# Antibody Fv design against RsfS

A tryptophan on a β-strand is the most distinctive residue of this site on ribosomal silencing factor RsfS, amid hydrophobic helices and charged loops. All structures and outcomes here were computed, not measured.

Target sequence: MRDLAVAALEDAKGQDIQVIDLADRSSFADYMIIVSGTSTRQVKAMSDRLIDNVRAHGIRPLGVEGAREAEWILVDLADVVVHLMLPQTRAFYNLEKLWAAPPASRSLRA

Starting Fv: VH: EVQLVESGGGLVQPGGSLRLSCAASGYKFNHYDIHWVRQAPGKGLEWIGGIPLSFLKTIFSPKFKGRFTISADTSKNTAYLQMNSLRAEDTAVYYCARAFPLLPLDYWGQGTLVTVSS VL: DIQMTQSPSSLSASVGDRVTITCRASSSDIGDKLHWYQQKPGKAPKLLIYSASTLQSGVPSRFSGSRSGTDFTLTISSLQPEDFATYYCQQLDSYTYVRTFGQGTKVEIK

The two are predicted to dock like this:
Amino acid sequence: MRDLAVAALEDAKGQDIQVIDLADRSSFADYMIIVSGTSTRQVKAMSDRLIDNVRAHGIRPLGVEGAREAEWILVDLADVVVHLMLPQTRAFYNLEKLWAAPPASRSLRA
Amino acid sequence: EVQLVESGGGLVQPGGSLRLSCAASGYKFNHYDIHWVRQAPGKGLEWIGGIPLSFLKTIFSPKFKGRFTISADTSKNTAYLQMNSLRAEDTAVYYCARAFPLLPLDYWGQGTLVTVSS
Amino acid sequence: DIQMTQSPSSLSASVGDRVTITCRASSSDIGDKLHWYQQKPGKAPKLLIYSASTLQSGVPSRFSGSRSGTDFTLTISSLQPEDFATYYCQQLDSYTYVRTFGQGTKVEIK
């Protein structure tokens, strides 16, 4: 799943694709993938391409959130969660910094 | 079905502290934000702040920064509002609500009453 | 912070009336990030309309939202008995992600 998702995002010209291994840090997924699109249109297009590619391999997403507005889209692929974001939104929320922290510190802080 | 249940409200003296809980169920807790909103008796809604459950950054209304803290325990699907140095004007019903990041508050709890009185 | 001016503060109307409620933002920086909520006495607010004009699932089509510049409008085309409530707009600041509610509009039976 991870490699399929990355390949789909690369084909869709996704920017700054980052894969984060969550196996020992979270129970909600094994991997998180973060990717930027330069516009809401590209964010939507990347999401659609990702969904189409996983469906072509017999896999149905468990959920898709945020696709109407397309400033931030979450695609839940069960063991992999994909975040597709505008660059300024991604910088503000700083997902990479959260998951780079030691395992015991995840999501417990205000 | 999505449910949010607030608890921990009650009567507290001025200068005291109280921690509210928001227990979430029926959805992937880590995919959404939890926000706290309060409403004083007979008054409008007032946003306190929100915590992204996949992110590091808590976002607060400037009015509440310093006295209130928002936290969460993803293993319990629960968010918290810690309120310190409480004043009479903090008397309100406190709601928790869910939002996908950058989107509206689509599901709300029923609220819990906090009364700050001597 | 972006200020939201909601008008009127209250209104009286009869069943079947067309009702219009307006929120004005102090800045255009919010784009379409204005949402409408309905609250009945003793109940939590309920989302009606989001992103200025998109109807939330399960909300009757007599509710609509529109935008003209910094003016956002909630319209109830034919008021029903269950629509007597207080209505709040809420904006999301595009730069700080701070959320602000309008002061509310109470719709009462005439």

Numbering is sequential along each chain, not by an antibody scheme. Each variant was made from and compared with the current lead, initially the starting Fv.

## 1. Heavy-chain N30→S

N30, in CDR-H1, lay against target F28. The mutation was predicted to leave binding about the same and was not kept. Serine still touched F28, suggesting that the amide was dispensable.

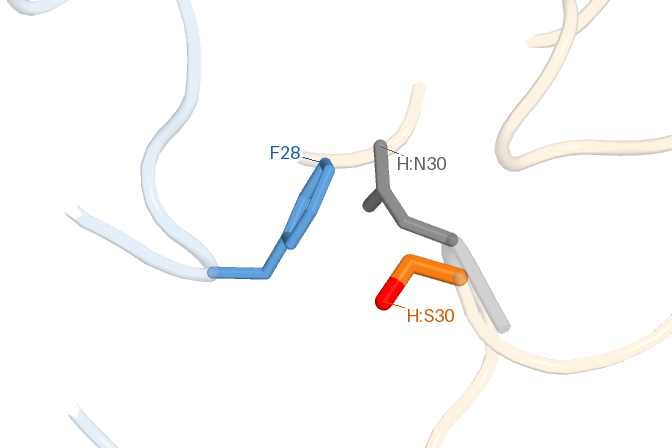
Heavy-chain N30→S beside target F28, with the old side chain gray, the new one orange and target residues blue. These views use one predicted model apiece and draw its polar contacts as dashes; a bond that most other predictions lack is treated as absent in the text.

## 2. Heavy-chain F100→H

F100, in CDR-H3, rested on target E65, G66, W72 and L74. With histidine, the modelled complex was far less stable. No reliable pose emerged, perhaps because a smaller, more polar ring covers W72 and L74 poorly.

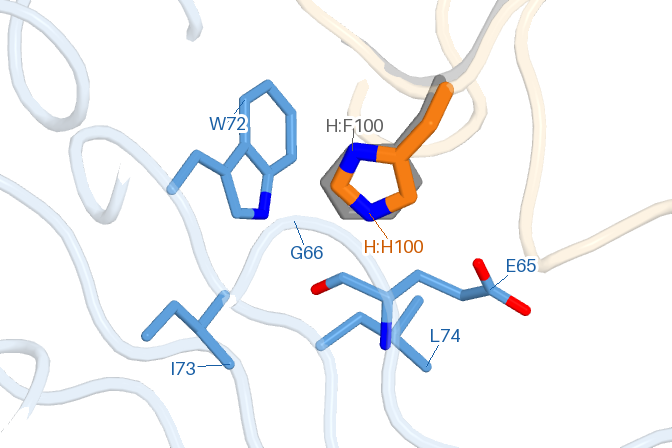
Heavy-chain F100→H with target E65, G66, W72 and L74.

## 3. Heavy-chain N30→H + Y32→I + L56→I

N30 touched target F28, Y32 hydrogen-bonded to target E65, and L56 in CDR-H2 met target K97 and L98. The predicted binding outlook was strongly negative. The Fv could not be placed confidently. Isoleucine cannot make tyrosine's hydrogen bond, but no mutation could be singled out.

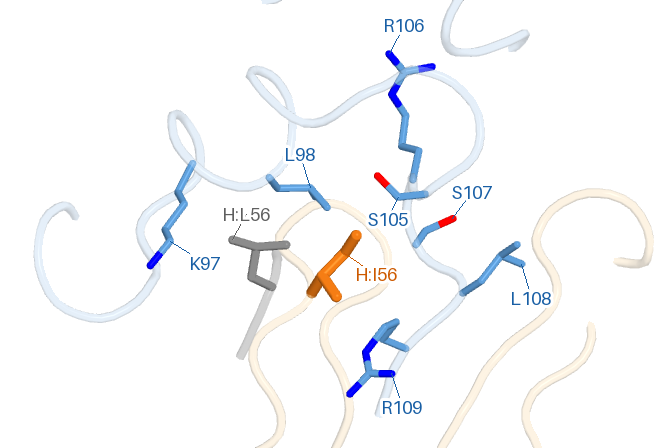
Heavy-chain L56→I near target K97 and L98, overlaid on the earlier pose.

## 4. Light-chain Y50→R + Y97→N

Framework Y50 leaned on target R68, and Y97 in CDR-L3 on target F92. The pair was predicted to worsen binding greatly. The pose became uncertain; repulsion from R68 or the loss of a ring beside F92 could have been responsible.

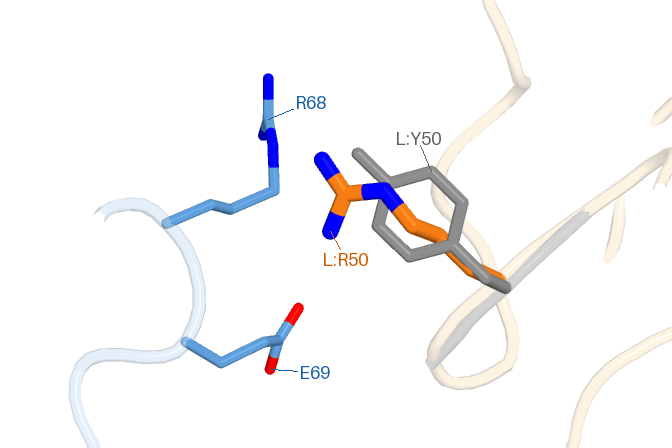
Light-chain Y50→R near target R68 and E69, overlaid on the earlier pose.

## 5. Heavy-chain F55→V + L56→Y

In CDR-H2, F55 contacted target W72, Y93 and L95, and L56 contacted target K97 and L98. With both mutations, the modelled complex was more stable, and this became the current lead.

V55 kept Y93 and L95, while Y56 only grazed L98. Heavy-chain L102 gained target E71, and N30 lost target F28. A smaller hydrophobe may have let the loop settle, though the contacts did not clearly explain the gain.

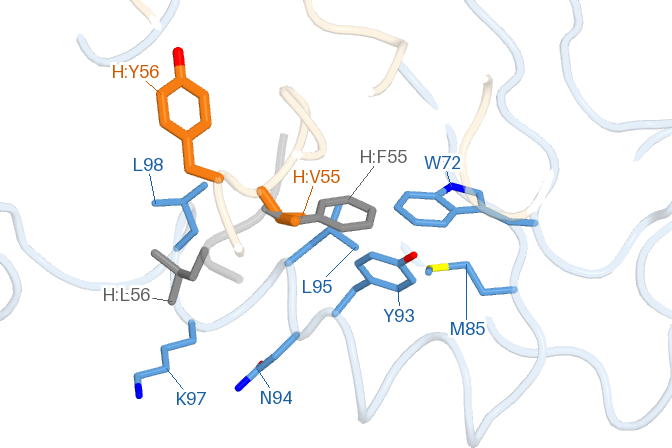
Heavy-chain F55→V + L56→Y near target W72, Y93, L95 and L98.

## 6. Heavy-chain Y56→D + L102→F + light-chain Y50→F

Y56 brushed target L98, L102 sat against target E71, T89 and Y93, and Y50 met target R68. The computed binding outlook was much poorer. No dependable pose remained. Crowding at 102 or a charge beside L98 were plausible but unseparated causes.

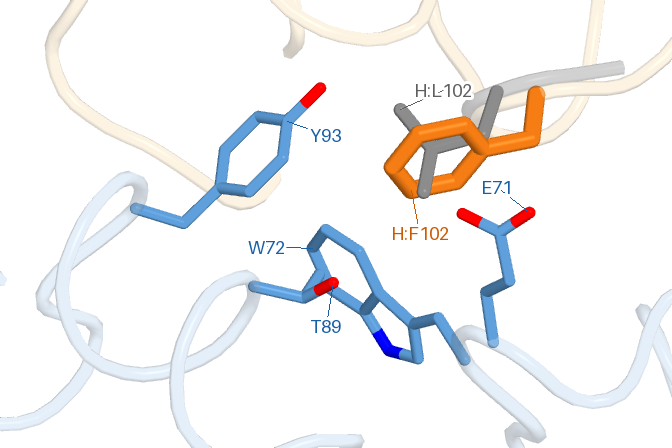
Heavy-chain L102→F with target E71, W72, T89 and Y93.

## 7. Light-chain Y50→D + Y97→E

Y50 lay on target R68, and Y97 on target F92 and Y93. These mutations were predicted to weaken binding sharply. The pose was again unresolved, although aspartate could in principle pair with R68. Together with variant 4, this suggested that at least one tyrosine mattered for its ring.

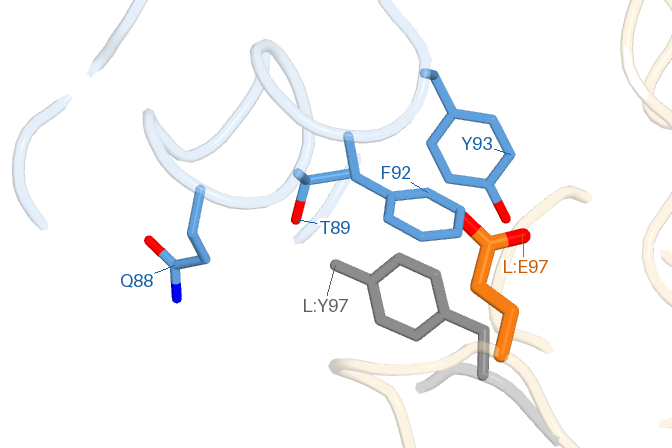
Light-chain Y97→E near target F92 and Y93, overlaid on the earlier pose.

## 8. Heavy-chain H31→F

H31, in CDR-H1, touched target L74 and D76. With phenylalanine, the modelled complex was far more stable, making this the current lead.

F31 retained those contacts and reached target F28 and V81, while heavy-chain N30 regained F28. The nonpolar ring probably suited this largely hydrophobic patch better than imidazole did.

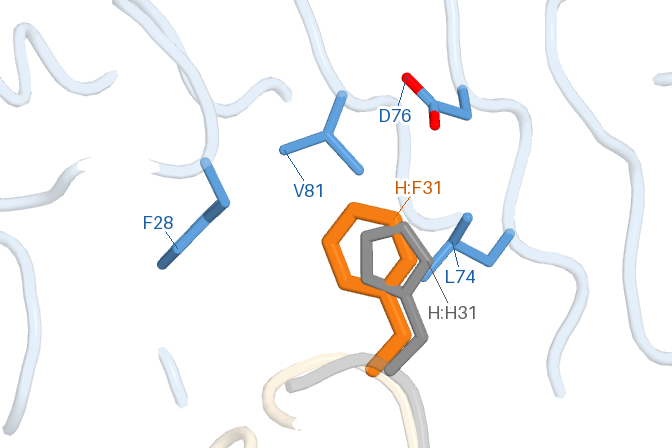
Heavy-chain H31→F with target F28, L74, D76 and V81.

## 9. Heavy-chain S54→T + L103→Q + light-chain K33→S

S54 made a backbone hydrogen bond to target W99, L103 touched target E69, and K33 in CDR-L1 formed a salt bridge with target E71. The predicted binding outlook was negative.

T54 kept its bond and added target W72, and Q103 still met E69. However, S33 made no lasting contact, and light-chain Y50 and T54 lost target R68. A loosened light chain was the likeliest explanation.

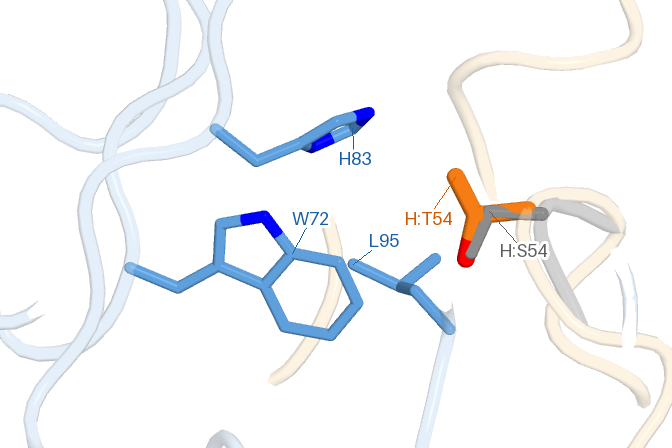
Heavy-chain S54→T with target W72, H83 and L95.

## 10. Heavy-chain K28→R + light-chain K33→S

These lysines formed salt bridges, K28 with target D76 and K33 with target E71. Replacing both was predicted to worsen binding greatly.

R28 kept its bridge and hydrogen-bonded to the target F28 backbone, but S33 lost E71. Heavy-chain F31 also left D76, and light-chain Y50 left target R68. As in variant 9, suspicion fell on K33→S.

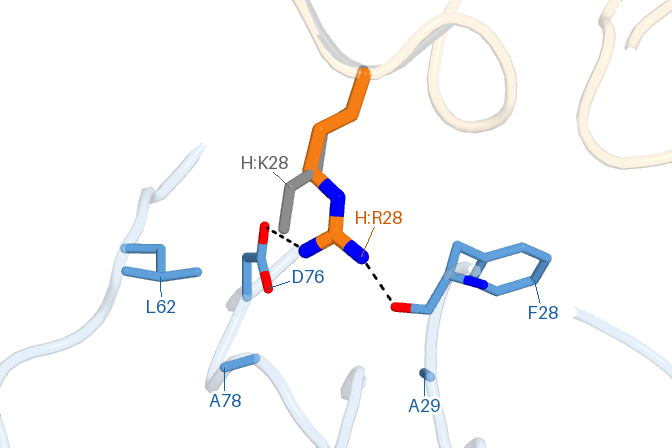
Heavy-chain K28→R near target F28 and D76.

## 11. Heavy-chain N30→S + P52→N + S54→T

N30 touched target F28, P52 touched target Y93, and S54 made its backbone bond to target W99. With these mutations, the modelled complex was more stable, and it became the current lead.

S30 only skimmed F28, N52 stayed on Y93, and T54 added target L95 while holding W99. Heavy-chain K57 traded a hydrogen bond to the target F92 backbone for contact with Y93. N30→S alone had been neutral, so the CDR-H2 pair probably contributed, perhaps through threonine's extra methyl.

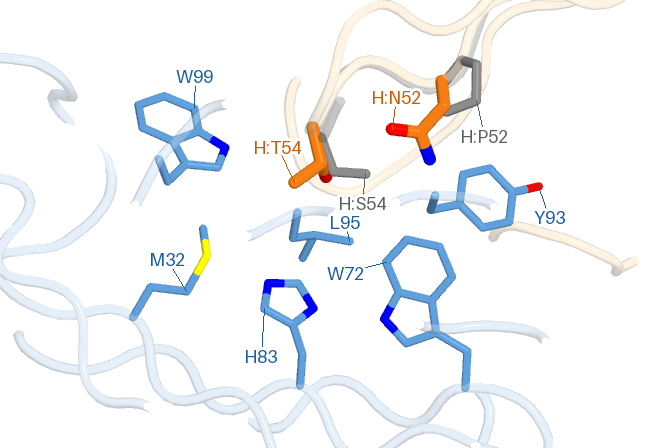
Heavy-chain S54→T + P52→N near target W72, Y93, L95 and W99.

## 12. Heavy-chain F31→H + T54→S + light-chain T54→N

F31 covered target F28, L74, D76 and V81. Heavy-chain T54 met target L95 and W99, and light-chain T54 hydrogen-bonded to target R68. The computed binding outlook was unfavorable.

H31 lost F28 and V81, and S54 lost L95, although heavy-chain V55 gained target L98. Light-chain N54 preserved the R68 bond, so the reduced hydrophobic contact of the heavy chain was the likelier cause.

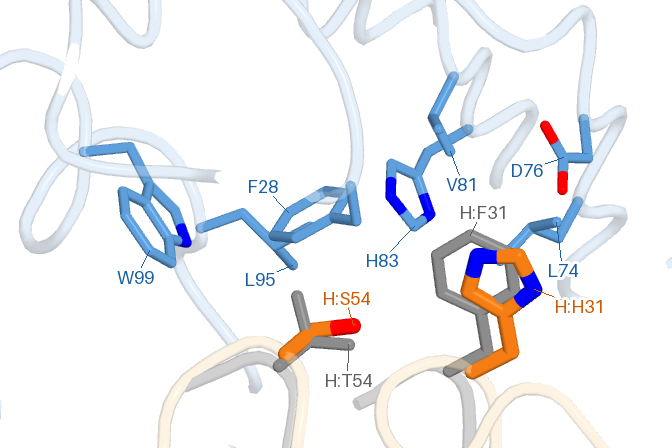
Heavy-chain F31→H + T54→S near target F28, L74, V81, L95 and W99.

## 13. Light-chain S53→D

S53, in CDR-L2, had no persistent target contact. The mutation was predicted to make little difference to binding and was not kept. Aspartate found no partner either, consistent with a position outside the interface.

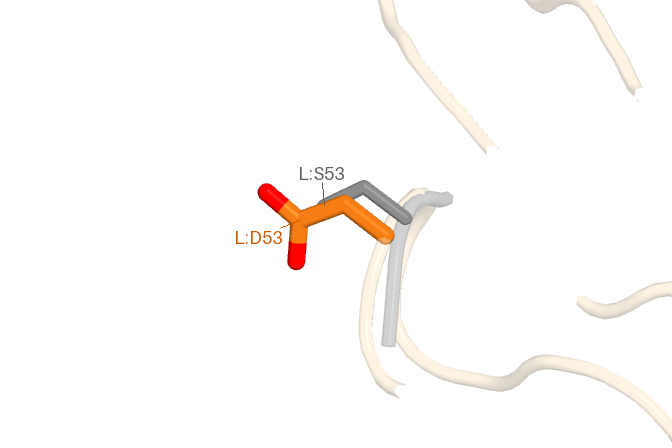
Light-chain S53→D, with no target residue close enough to draw.

## 14. Heavy-chain K28→R + light-chain A52→T

K28 paired with target D76, while A52 in CDR-L2 lay clear of the target. With both mutations, the modelled complex was about as stable as before, and the current lead stayed.

R28 kept the salt bridge and bonded to the target F28 backbone; T52 remained unengaged. Arginine thus seemed tolerated, further implicating K33→S in variant 10.

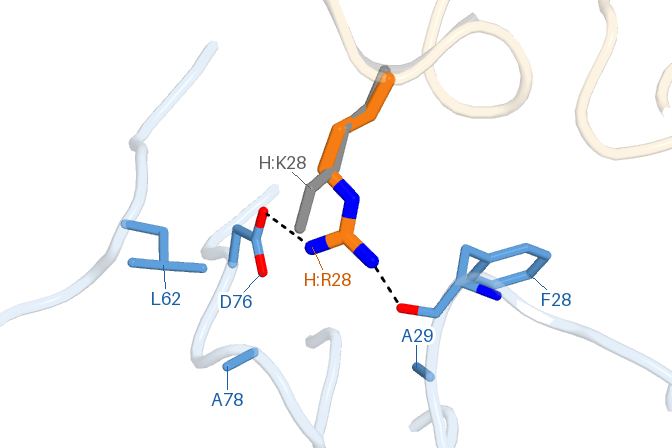
Heavy-chain K28→R beside target F28, A29 and D76.

## 15. Heavy-chain P101→Y

P101, in CDR-H3, sat against target W72. The predicted binding outlook was far worse. No trustworthy pose was found. Tyrosine may have been too bulky, or the loop may have needed proline's rigidity.

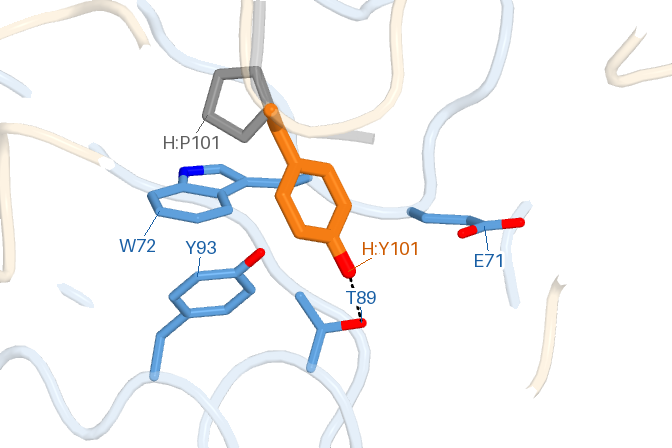
Heavy-chain P101→Y with target E71, W72, T89 and Y93.

## 16. Heavy-chain V55→F + L103→Y + light-chain T54→W

V55 touched target L95, L103 touched target E69, and light-chain T54 bonded to target R68. The combination was predicted to impair binding severely.

The Fv shifted, none of the new rings held a contact, and heavy-chain T54 lost target L95 and W99. Added bulk may have displaced it, although F55 had fitted in the starting design.

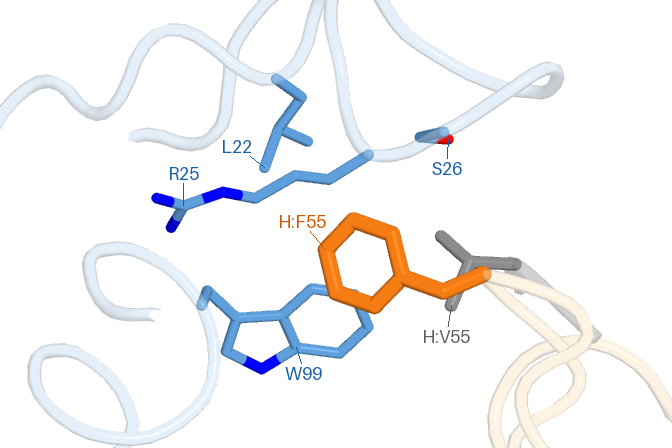
Heavy-chain V55→F near target L22, R25, S26 and W99, with the old binder overlaid on the new pose.

## 17. Heavy-chain F100→N

F100 spanned target E65, G66, W72 and L74. With asparagine, the modelled complex was far less stable.

N100 made only a hydrogen bond to E65, and heavy-chain T54 lost target L95. As with histidine, a more polar side chain apparently could not replace the phenyl ring.

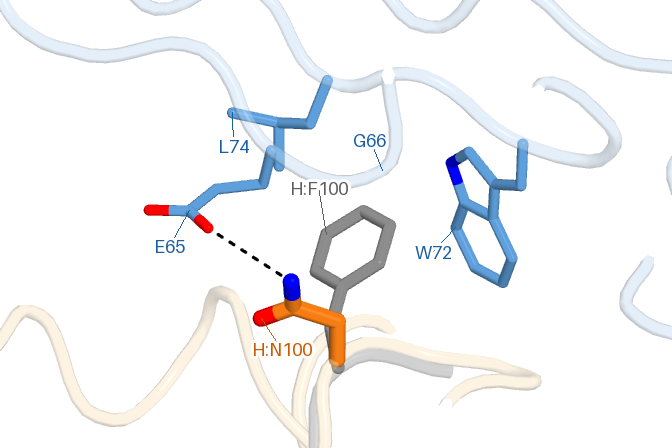
Heavy-chain F100→N with target E65, G66, W72 and L74.

## The final design

Variant 11 was the best overall, with a confidently modelled interface and far better predicted binding than the start. It carried heavy-chain N30→S + H31→F + P52→N + S54→T + F55→V + L56→Y and an unchanged light chain.

Final Fv: VH: EVQLVESGGGLVQPGGSLRLSCAASGYKFSFYDIHWVRQAPGKGLEWIGGINLTVYKTIFSPKFKGRFTISADTSKNTAYLQMNSLRAEDTAVYYCARAFPLLPLDYWGQGTLVTVSS VL: DIQMTQSPSSLSASVGDRVTITCRASSSDIGDKLHWYQQKPGKAPKLLIYSASTLQSGVPSRFSGSRSGTDFTLTISSLQPEDFATYYCQQLDSYTYVRTFGQGTKVEIK

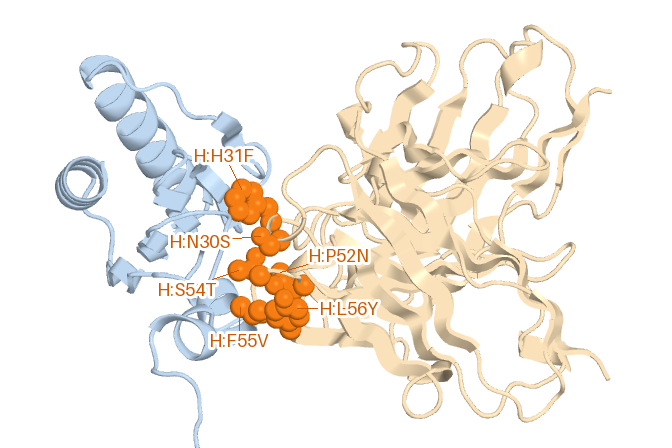
The final complex, with the target pale blue, the binder pale orange and side chains that differ from the start as orange spheres.

## What the target wants

The predictions favored hydrophobic cover of the target's strands: heavy-chain F31 on F28, L74 and V81, and heavy-chain F100 and P101 on W72. Single mutations supported these choices most directly. Against the helices around target Y93, L95 and W99, they favored compact heavy-chain N52, T54 and V55, though these arrived in combinations.

At the edges, the favored designs kept a basic residue at heavy-chain 28 for target D76, heavy-chain Y32 for target E65 and light-chain K33 for target E71. They also retained light-chain Y50 on target R68 and Y97 on target F92 and Y93.

The predictions disfavored polar replacements at heavy-chain 31 and 100 and tyrosine at 101. With less certain attribution, they also argued against removing light-chain K33, replacing both light-chain tyrosines with polar residues, or adding several bulky rings at once.